Scientist: What is the starting design, and how does it sit? The target is a STAS/SEC14 domain-containing protein from Cytophagales, and the design is a 77-residue minibinder.

Target sequence: MILYQKPYLTIEHDESLSCLIQRWKGFATSDQFREGIKQSVLYFEEKKINKLISDTKDFAVVKKDDTDWVASHATPIMVKNGLKYMAFILPTNVFTQVSVNNFKSKADDILQIQYFDDYSKAIHWLSSL

Starting design: NEPLSPEQLERFARFYFRLADFVEEFVRAKEGGRDTEREKRKIIAALEEAREAYRGVPEFYASVEASLRWLLRQLAQ

Co-folded model of the target and the binder:
């Protein structure tokens, strides 16, 4: 079920998987990026969701301050509201390495994060939980 | 195939975030109804510079090439 739709972001809820799915596409400003993340936080507060897919395979780069803000502010709120399993879908291994190095999370040790270069692999992992 | 050294990751991170600033300038210009040619040239030049700098590092080169191809498609819209 599509909950939020912009040219640069679609947010879907997969009820059978208890998963929120962010499909990032194209370009977004810092404000647009943070608005989409804030919407995702609201859905974790409203719904029973414990899984997140962040698909950035077809998305432009994200500013450092925005990645820091997600790690230090948004992610902890989602974890407080049930997030346990997070799949990042990134275009290449080098982007994965950069994102891991720059991602800073205040989440406790109950959040499991895995990285994929393919959507089907992410779904397979989340379905096995 | 080999993990990148800390120095290589730092250099790529600086490129990545510099590119993110140029992309923001492009989107703001486009949504403001302004000409975007200067911003497009900055993005393309940065990607071409990175592509050349990473020619000897296959994983980085492939990543930069894919990013350039993808961005050129987006900028053409």
């Amino acid at each position: 079920m599509i909950l939020y739709q912009k040219p640069y972001l679609t947010i879907e809820h997969d009820e059978s998987l208890s998963c929120l799915i962010q499909r990032w596409k194209g370009f977004a400003t810092s404000d647009q990026f943070r608005e989409g993340i804030k919407q995702s936080v609201l859905y974790f507060e409203e719904k029973k969701i414990n899984k997140l897919i962040s698909d950035t395979k077809d998305f432009a780069v994200v500013k450092k301050d925005d990645t820091d803000w997600v790690a230090s502010h948004a992610t902890p709120i989602m974890v407080k509201n049930g997030l346990k399993y997070m799949a990042f879908i990134l275009p290449t291994n080098v982007f994965t390495q950069v994102s891991v190095n720059n991602f800073k999370s205040k989440a406790d040790d109950i959040l499991q994060i895995q990285y994929f270069d393919d959507y089907s692999k992410a779904i397979h992992w989340l379905s096995s939980l | 195939n080999e993990p990148l050294s800390p120095e290589q990751l730092e250099r790529f991170a600086r490129f990545y975030f510099r590119l993110a600033d140029f992309v923001e300038e492009f989107v703001r210009a486009k949504e403001g109804g302004r000409d975007t040619e200067r911003e497009k040239r900055k993005i393309i030049a940065a990607l071409e510079e990175a592509r050349e700098a990473y020619r000897g590092v296959p994983e980085f080169y492939a990543s930069v090439e894919a990013s350039l191809r993808w961005l050129l498609r987006q900028l053409a819209q």

Colleague: The structures and binding changes here are all computed predictions, not measurements. The binder's first helix supplies most of the interface, running from target Val94 and Phe95, past target Val61 and Lys63, to target Phe27 and Thr29. Its third helix lies alongside, resting Trp70 against target Asp58, Phe59 and Ala60. Each candidate mutates the best binder so far, the incumbent.

Scientist: Take aspartate in place of Glu24, which touches target Thr29, Ser30 and Lys63, and isoleucine in place of Leu71, which touches target Phe27. Does binding rise?

Colleague: Yes, predicted binding rises, and both mutations are kept. Asp24 retains the hydrogen bond to the target's Ser30 backbone and adds a salt bridge to its Lys63, while Ile71 only grazes target Phe27. The shorter acid may place its charge better, though neither mutation is tested alone.

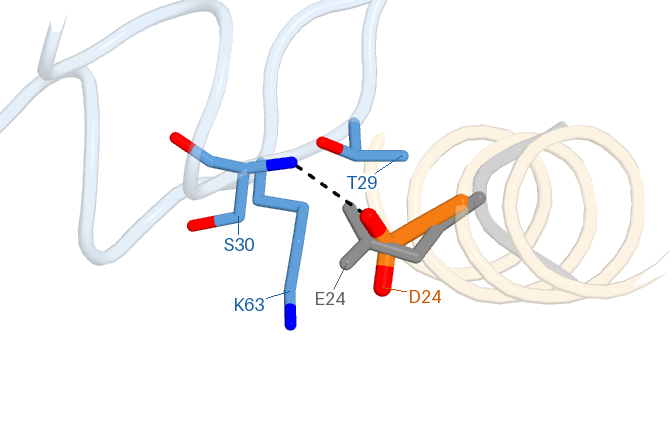
Aspartate in place of Glu24, with the old side chain gray, the new one orange, and target Thr29, Ser30 and Lys63 blue. Throughout, dashed lines are the polar contacts of just the one model drawn; only those that persist from model to model count as bonds in the text.

Scientist: Does serine in place of Ala20, which nestles against target Val61, Val62 and Lys63, improve the fit?

Colleague: No, predicted binding worsens sharply, and no reliable pose emerges. In this incumbent, a hydroxyl may be hard to accommodate there.

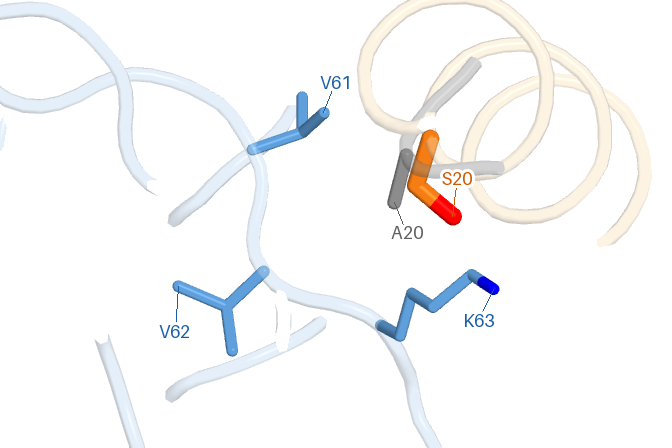
Serine in place of Ala20, beside target Val61, Val62 and Lys63.

Scientist: Consider tyrosine in place of Phe12, which contacts target Val94 and Phe95, and lysine in place of Arg28, which meets target Thr29 and pairs with target Asp31. True or false: this binds less tightly.

Colleague: True, as modelled. Tyr12 adds target Val98, but Lys28 loses the salt bridge and most contact with target Thr29. Either that loss or the new hydroxyl could be responsible.

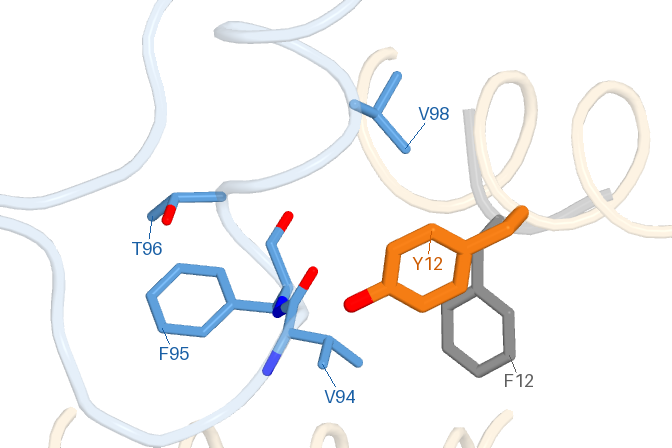
Tyrosine in place of Phe12, near target Val94, Phe95 and Val98.

Scientist: Is alanine in place of Val27, which lies against target Phe27, Ala28 and Thr29, likely to strengthen binding?

Colleague: Yes, that is the prediction, and this becomes the incumbent. Ala27 keeps target Ala28 and Thr29, although binder Tyr16 loses its hydrogen bond to the target's Val62 backbone. A smaller side chain may let the helix settle more comfortably against this loop.

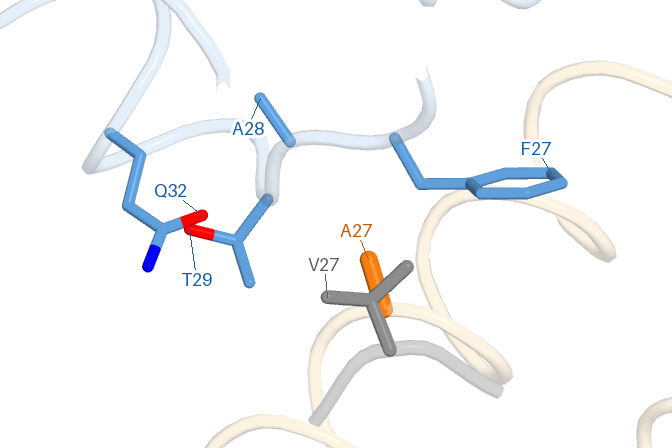
Alanine in place of Val27, facing target Phe27, Ala28 and Thr29.

Scientist: Binder Tyr16 contacts target Val61, Phe95, Val98 and Ser99, while binder Trp70 covers target Asp58 through Ala60. How do leucine in place of Tyr16 and alanine in place of Trp70 alter the interaction?

Colleague: The predicted interaction is greatly diminished. Leu16 scarcely reaches target Val61, Ala70 has no lasting contact, and hydrogen bonds to target Ser99 and Asp58 vanish. Removing both aromatics probably sacrifices too much buried surface.

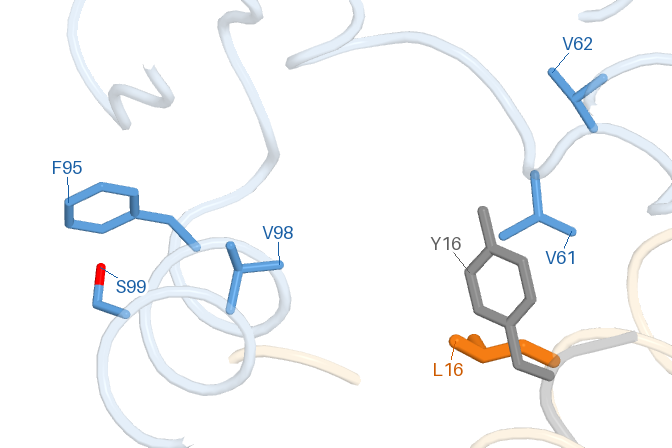
Leucine in place of Tyr16, with target Val61, Phe95, Val98 and Ser99.

Scientist: Is methionine in place of Leu4, a loop residue just brushing target Gln97, worth pursuing?

Colleague: Not for binding, which is predicted to stay about the same. Met4 reaches target Val94, but a contact from a loop at the edge may be worth little.

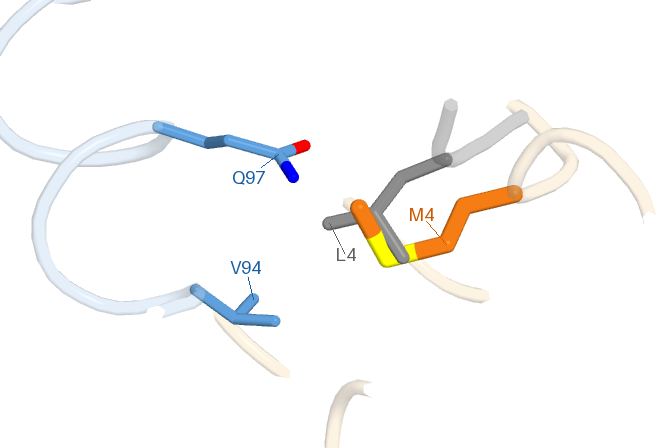
Methionine in place of Leu4, near target Val94 and Gln97.

Scientist: Does binding rise with glycine in place of Asp24, the partner of target Ser30 and Lys63?

Colleague: No, predicted binding falls steeply, leaving no trustworthy pose. Glycine removes the carboxylate and tends to loosen helices, and both effects may matter.

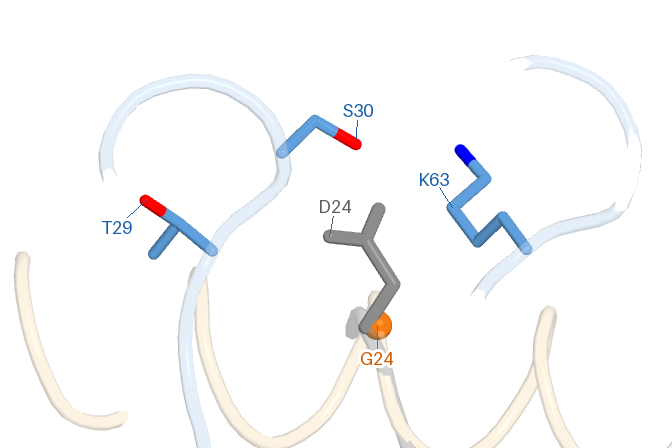
Glycine in place of Asp24, beside target Thr29, Ser30 and Lys63.

Scientist: Binder Leu47 skims target Phe95, and binder Ser67 rests on it. Do phenylalanine in place of Leu47 and lysine in place of Ser67 improve complementarity?

Colleague: No, computed binding is essentially unchanged. Phe47 stays marginal, while Lys67 keeps target Phe95 and hydrogen-bonds to the target backbone at Phe59 and Ala60. The cost of immobilizing a lysine may offset those bonds.

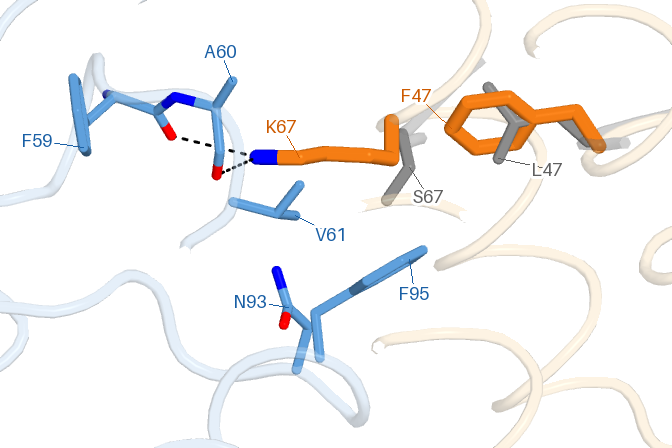
Lysine in place of Ser67 and phenylalanine in place of Leu47, with target Phe59, Ala60 and Phe95.

Scientist: Take valine in place of Leu9 and lysine in place of Ala13, where both old residues touch target Val98. True or false: this binds less tightly than the incumbent.

Colleague: True, it is predicted to. Lys13 keeps that contact, but Val9 loses its hold, and binder Ile71 leaves target Phe27. Valine may be too short, though the lysine could contribute.

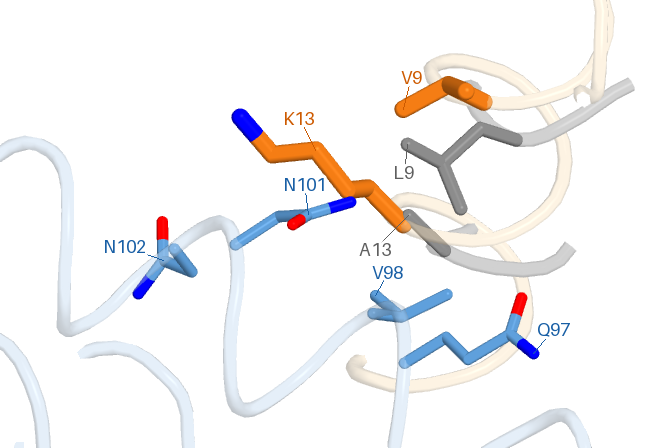
Valine in place of Leu9 and lysine in place of Ala13, near target Gln97, Val98 and Asn101.

Scientist: Is isoleucine in place of Ala20, against target Val61, Val62 and Lys63, likely to strengthen binding?

Colleague: No, it is expected to weaken it greatly, and the binder cannot be placed with confidence. A bulky, branched side chain probably crowds the target loop.

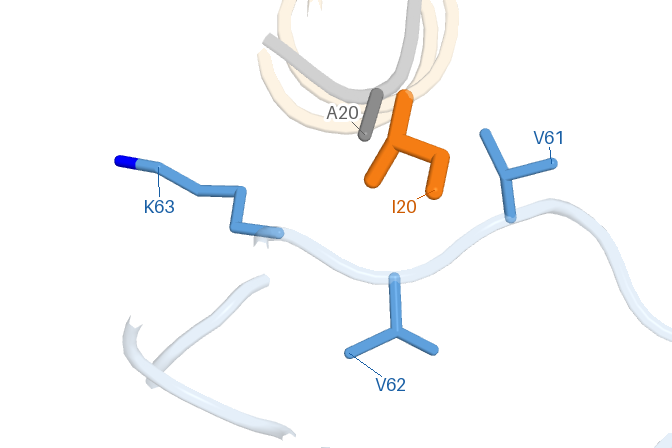
Isoleucine in place of Ala20, overlaid on the incumbent's pose beside target Val61, Val62 and Lys63.

Scientist: Binder Glu59 grazes target Val94, while binder Ser63 touches that valine and hydrogen-bonds to its backbone. What do proline in place of Glu59 and valine in place of Ser63 do to the interaction?

Colleague: They leave its predicted strength about the same. Pro59 brushes target Gln97, and Val63 shifts to target Asn93, which gains a hydrogen bond from the binder's Ala62 backbone. Binder Phe12 and Tyr16 lose some packing, so gains and losses may cancel.

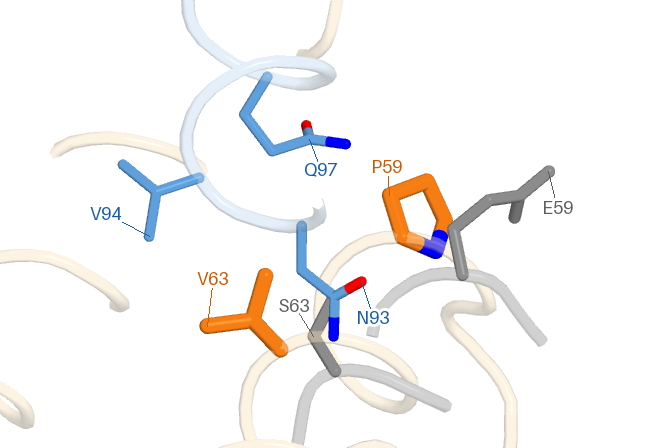
Valine in place of Ser63 and proline in place of Glu59, with target Asn93, Val94 and Gln97.

Scientist: Binder Asp21 and Leu47 hardly reach target Lys63 and Phe95, respectively. Is isoleucine in place of Asp21, with glutamine in place of Leu47, worth pursuing?

Colleague: No, predicted binding is much worse. Ile21 remains marginal, Gln47 makes no stable contact, and binder Phe60, Ile71 and Gln74 lose their packing on the target. The local contacts don't explain so large a drop; perhaps the third helix shifts.

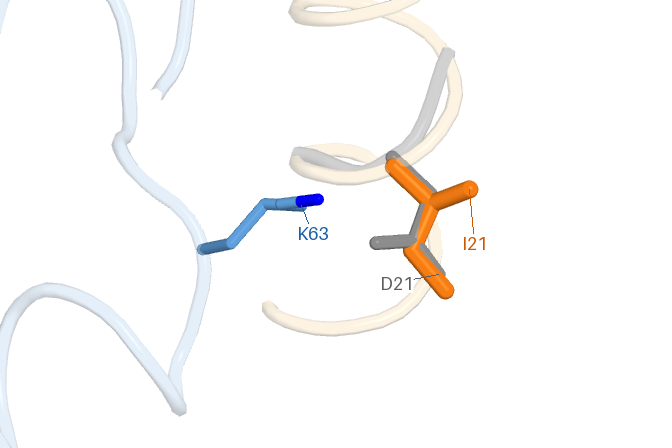
Isoleucine in place of Asp21, near target Lys63.

Scientist: Does binding rise with leucine in place of Ala20, which sits on target Val61, Val62 and Lys63?

Colleague: No, modelled binding falls heavily, with no dependable pose. Together with isoleucine, this suggests too little room for a large hydrophobic group.

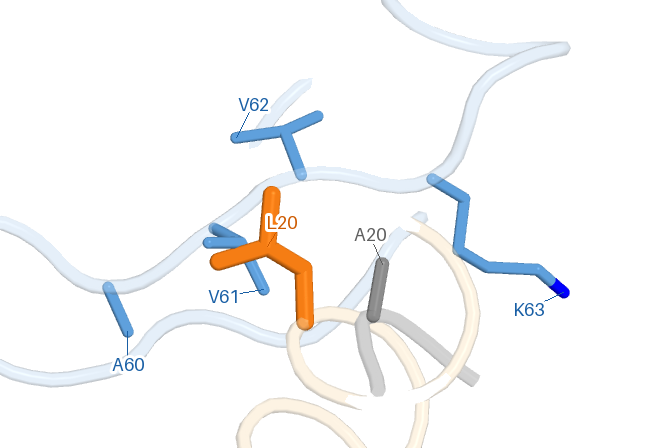
Leucine in place of Ala20, overlaid on the incumbent's pose beside target Ala60 through Lys63.

Scientist: Consider tryptophan in place of Phe17, which contacts target Lys64 and Val98, and valine in place of Gln74, which contacts target Phe27. Does the fit improve?

Colleague: No, predicted binding hardly moves. Trp17 lies on target Lys63 and Lys64, and Val74 on target Gly26. Target Phe27 trades binder Val23 and Ile71 for binder Ala27 and Lys30, apparently without net benefit.

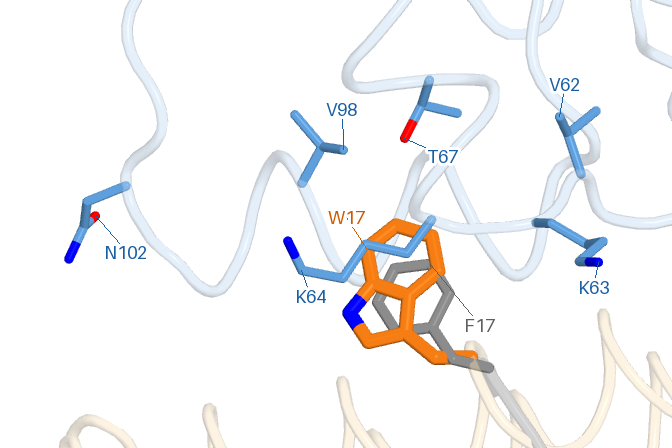
Tryptophan in place of Phe17, with target Lys63, Lys64 and Val98.

Scientist: Take lysine in place of Leu9, which touches target Val98, and methionine in place of Asp24, which bonds to target Ser30 and Lys63. True or false: this binds less tightly.

Colleague: True, far less tightly in the prediction. Lys9 finds no steady partner. Met24 lies against target Ala28, Thr29 and Lys63 without the hydrogen bond or salt bridge. Packing probably cannot replace those bonds, though both mutations may contribute.

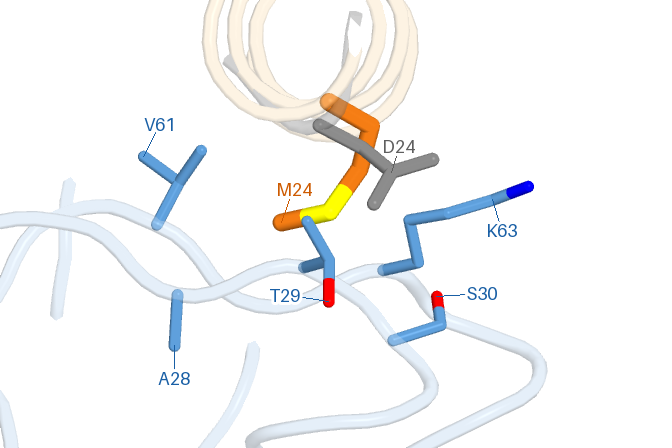
Methionine in place of Asp24, beside target Ala28, Thr29, Ser30 and Lys63.

Scientist: Binder Glu31 touches target Thr29 and hydrogen-bonds to target Gln32, while binder Ser63 bonds to the target's Val94 backbone. Are threonine in place of Glu31 and arginine in place of Ser63 likely to strengthen binding?

Colleague: Yes, by a large predicted margin, and both join the incumbent. Thr31 keeps the bond to target Gln32, and Arg63 leans on target Val94 without the backbone bond. Binder Tyr16 now hydrogen-bonds to the target backbone at Val62 and Lys64, and binder Pro3 reaches target Leu90, though some first-helix packing is lost. The binder may seat itself better overall, but neither mutation can be credited alone.

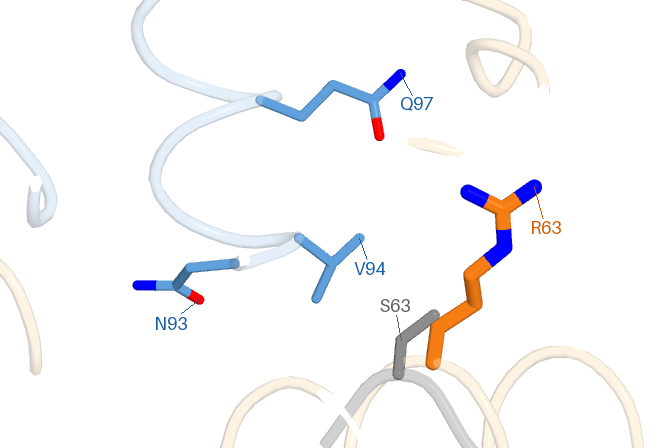
Arginine in place of Ser63, near target Asn93, Val94 and Gln97.

Scientist: Binder Phe26 contacts target Phe27, and binder Ser67 now hydrogen-bonds to target Asn93 and the target's Val94 backbone. How do tyrosine in place of Phe26 and alanine in place of Ser67 alter the interaction?

Colleague: The computed interaction is diminished. Tyr26 keeps its partner, whereas Ala67 loses touch with the target. The missing serine hydroxyl is a plausible cause, though it isn't isolated.

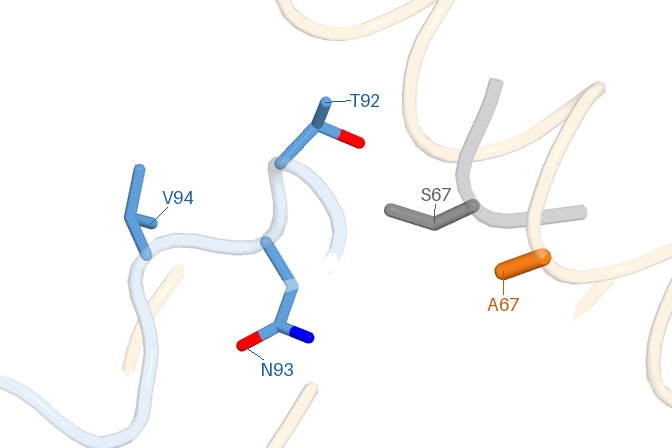
Alanine in place of Ser67, with target Thr92, Asn93 and Val94.

Scientist: On this incumbent, is serine in place of Ala20, which now touches target Val61 and Lys63, worth pursuing?

Colleague: Not for binding, which is predicted to be roughly equal. Ser20 keeps both contacts. Since the same mutation fares so badly on the earlier incumbent, the altered seating may leave room for a hydroxyl.

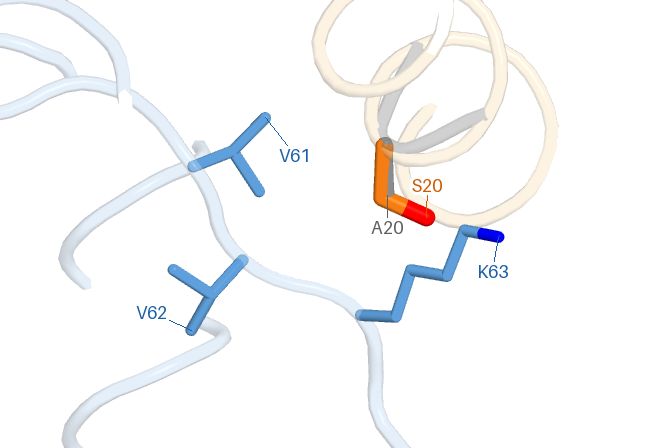
Serine in place of Ala20, facing target Val61, Val62 and Lys63.

Scientist: Take asparagine in place of Pro3, which rests on target Leu90 and Tyr115, and phenylalanine in place of Tyr16, which bonds to the target backbone at Val62 and Lys64. Does binding rise?

Colleague: No, predicted binding falls sharply. Asn3 has no lasting contact, and Phe16 packs against target Val61, Phe95, Val98 and Ser99 without either hydrogen bond. Losing the hydroxyl, the proline's packing, or both could explain it.

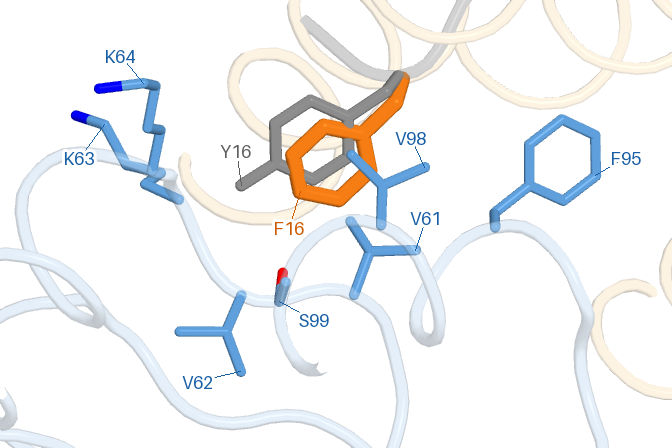
Phenylalanine in place of Tyr16, with target Val61, Val62, Lys64 and Phe95.

Scientist: Which design is best overall?

Colleague: The incumbent carrying Asp24, Ala27, Thr31, Arg63 and Ile71. It has a confidently modelled interface and is predicted to bind far better than the start.

Final design: NEPLSPEQLERFARFYFRLADFVDEFARAKTGGRDTEREKRKIIAALEEAREAYRGVPEFYARVEASLRWILRQLAQ

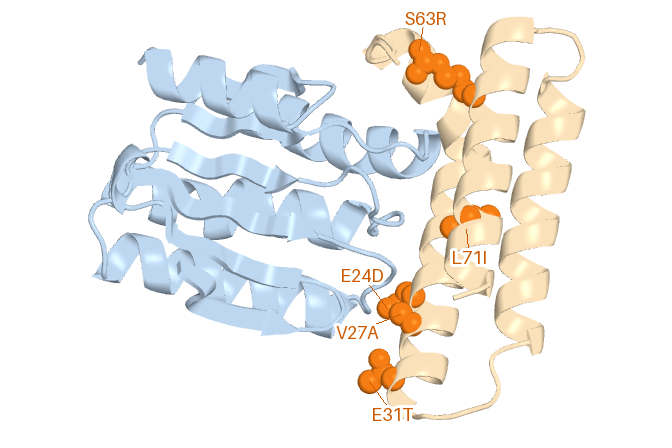
The final complex, with the target pale blue, the binder pale orange, and side chains that differ from the start as orange spheres.

Scientist: So what does this target want from a binder?

Colleague: The predictions favor a first helix with small side chains where it meets the target's loops: alanine at binder positions 20 and 27, with serine tolerated at 20 in only one setting. They favor aspartate at 24, linking target Ser30 and Lys63, and threonine at 31 together with arginine at 63.

Paired mutations suggest, less directly, keeping binder Tyr16 and Trp70 for aromatic packing and hydrogen bonds, Pro3 and Leu9 for nonpolar contact, and a hydrogen-bond donor at 67. In the final model, binder Phe12 and Phe26 also cover target Phe95 and Phe27, respectively.

The predictions argue against bulk at binder position 20, removing the acid at 24, and shrinking the aromatics at 16 and 70 together. Even the lightly engaged positions 21 and 47 are costly when changed as a pair to isoleucine and glutamine, while an added edge contact, as at position 4, brings no expected gain.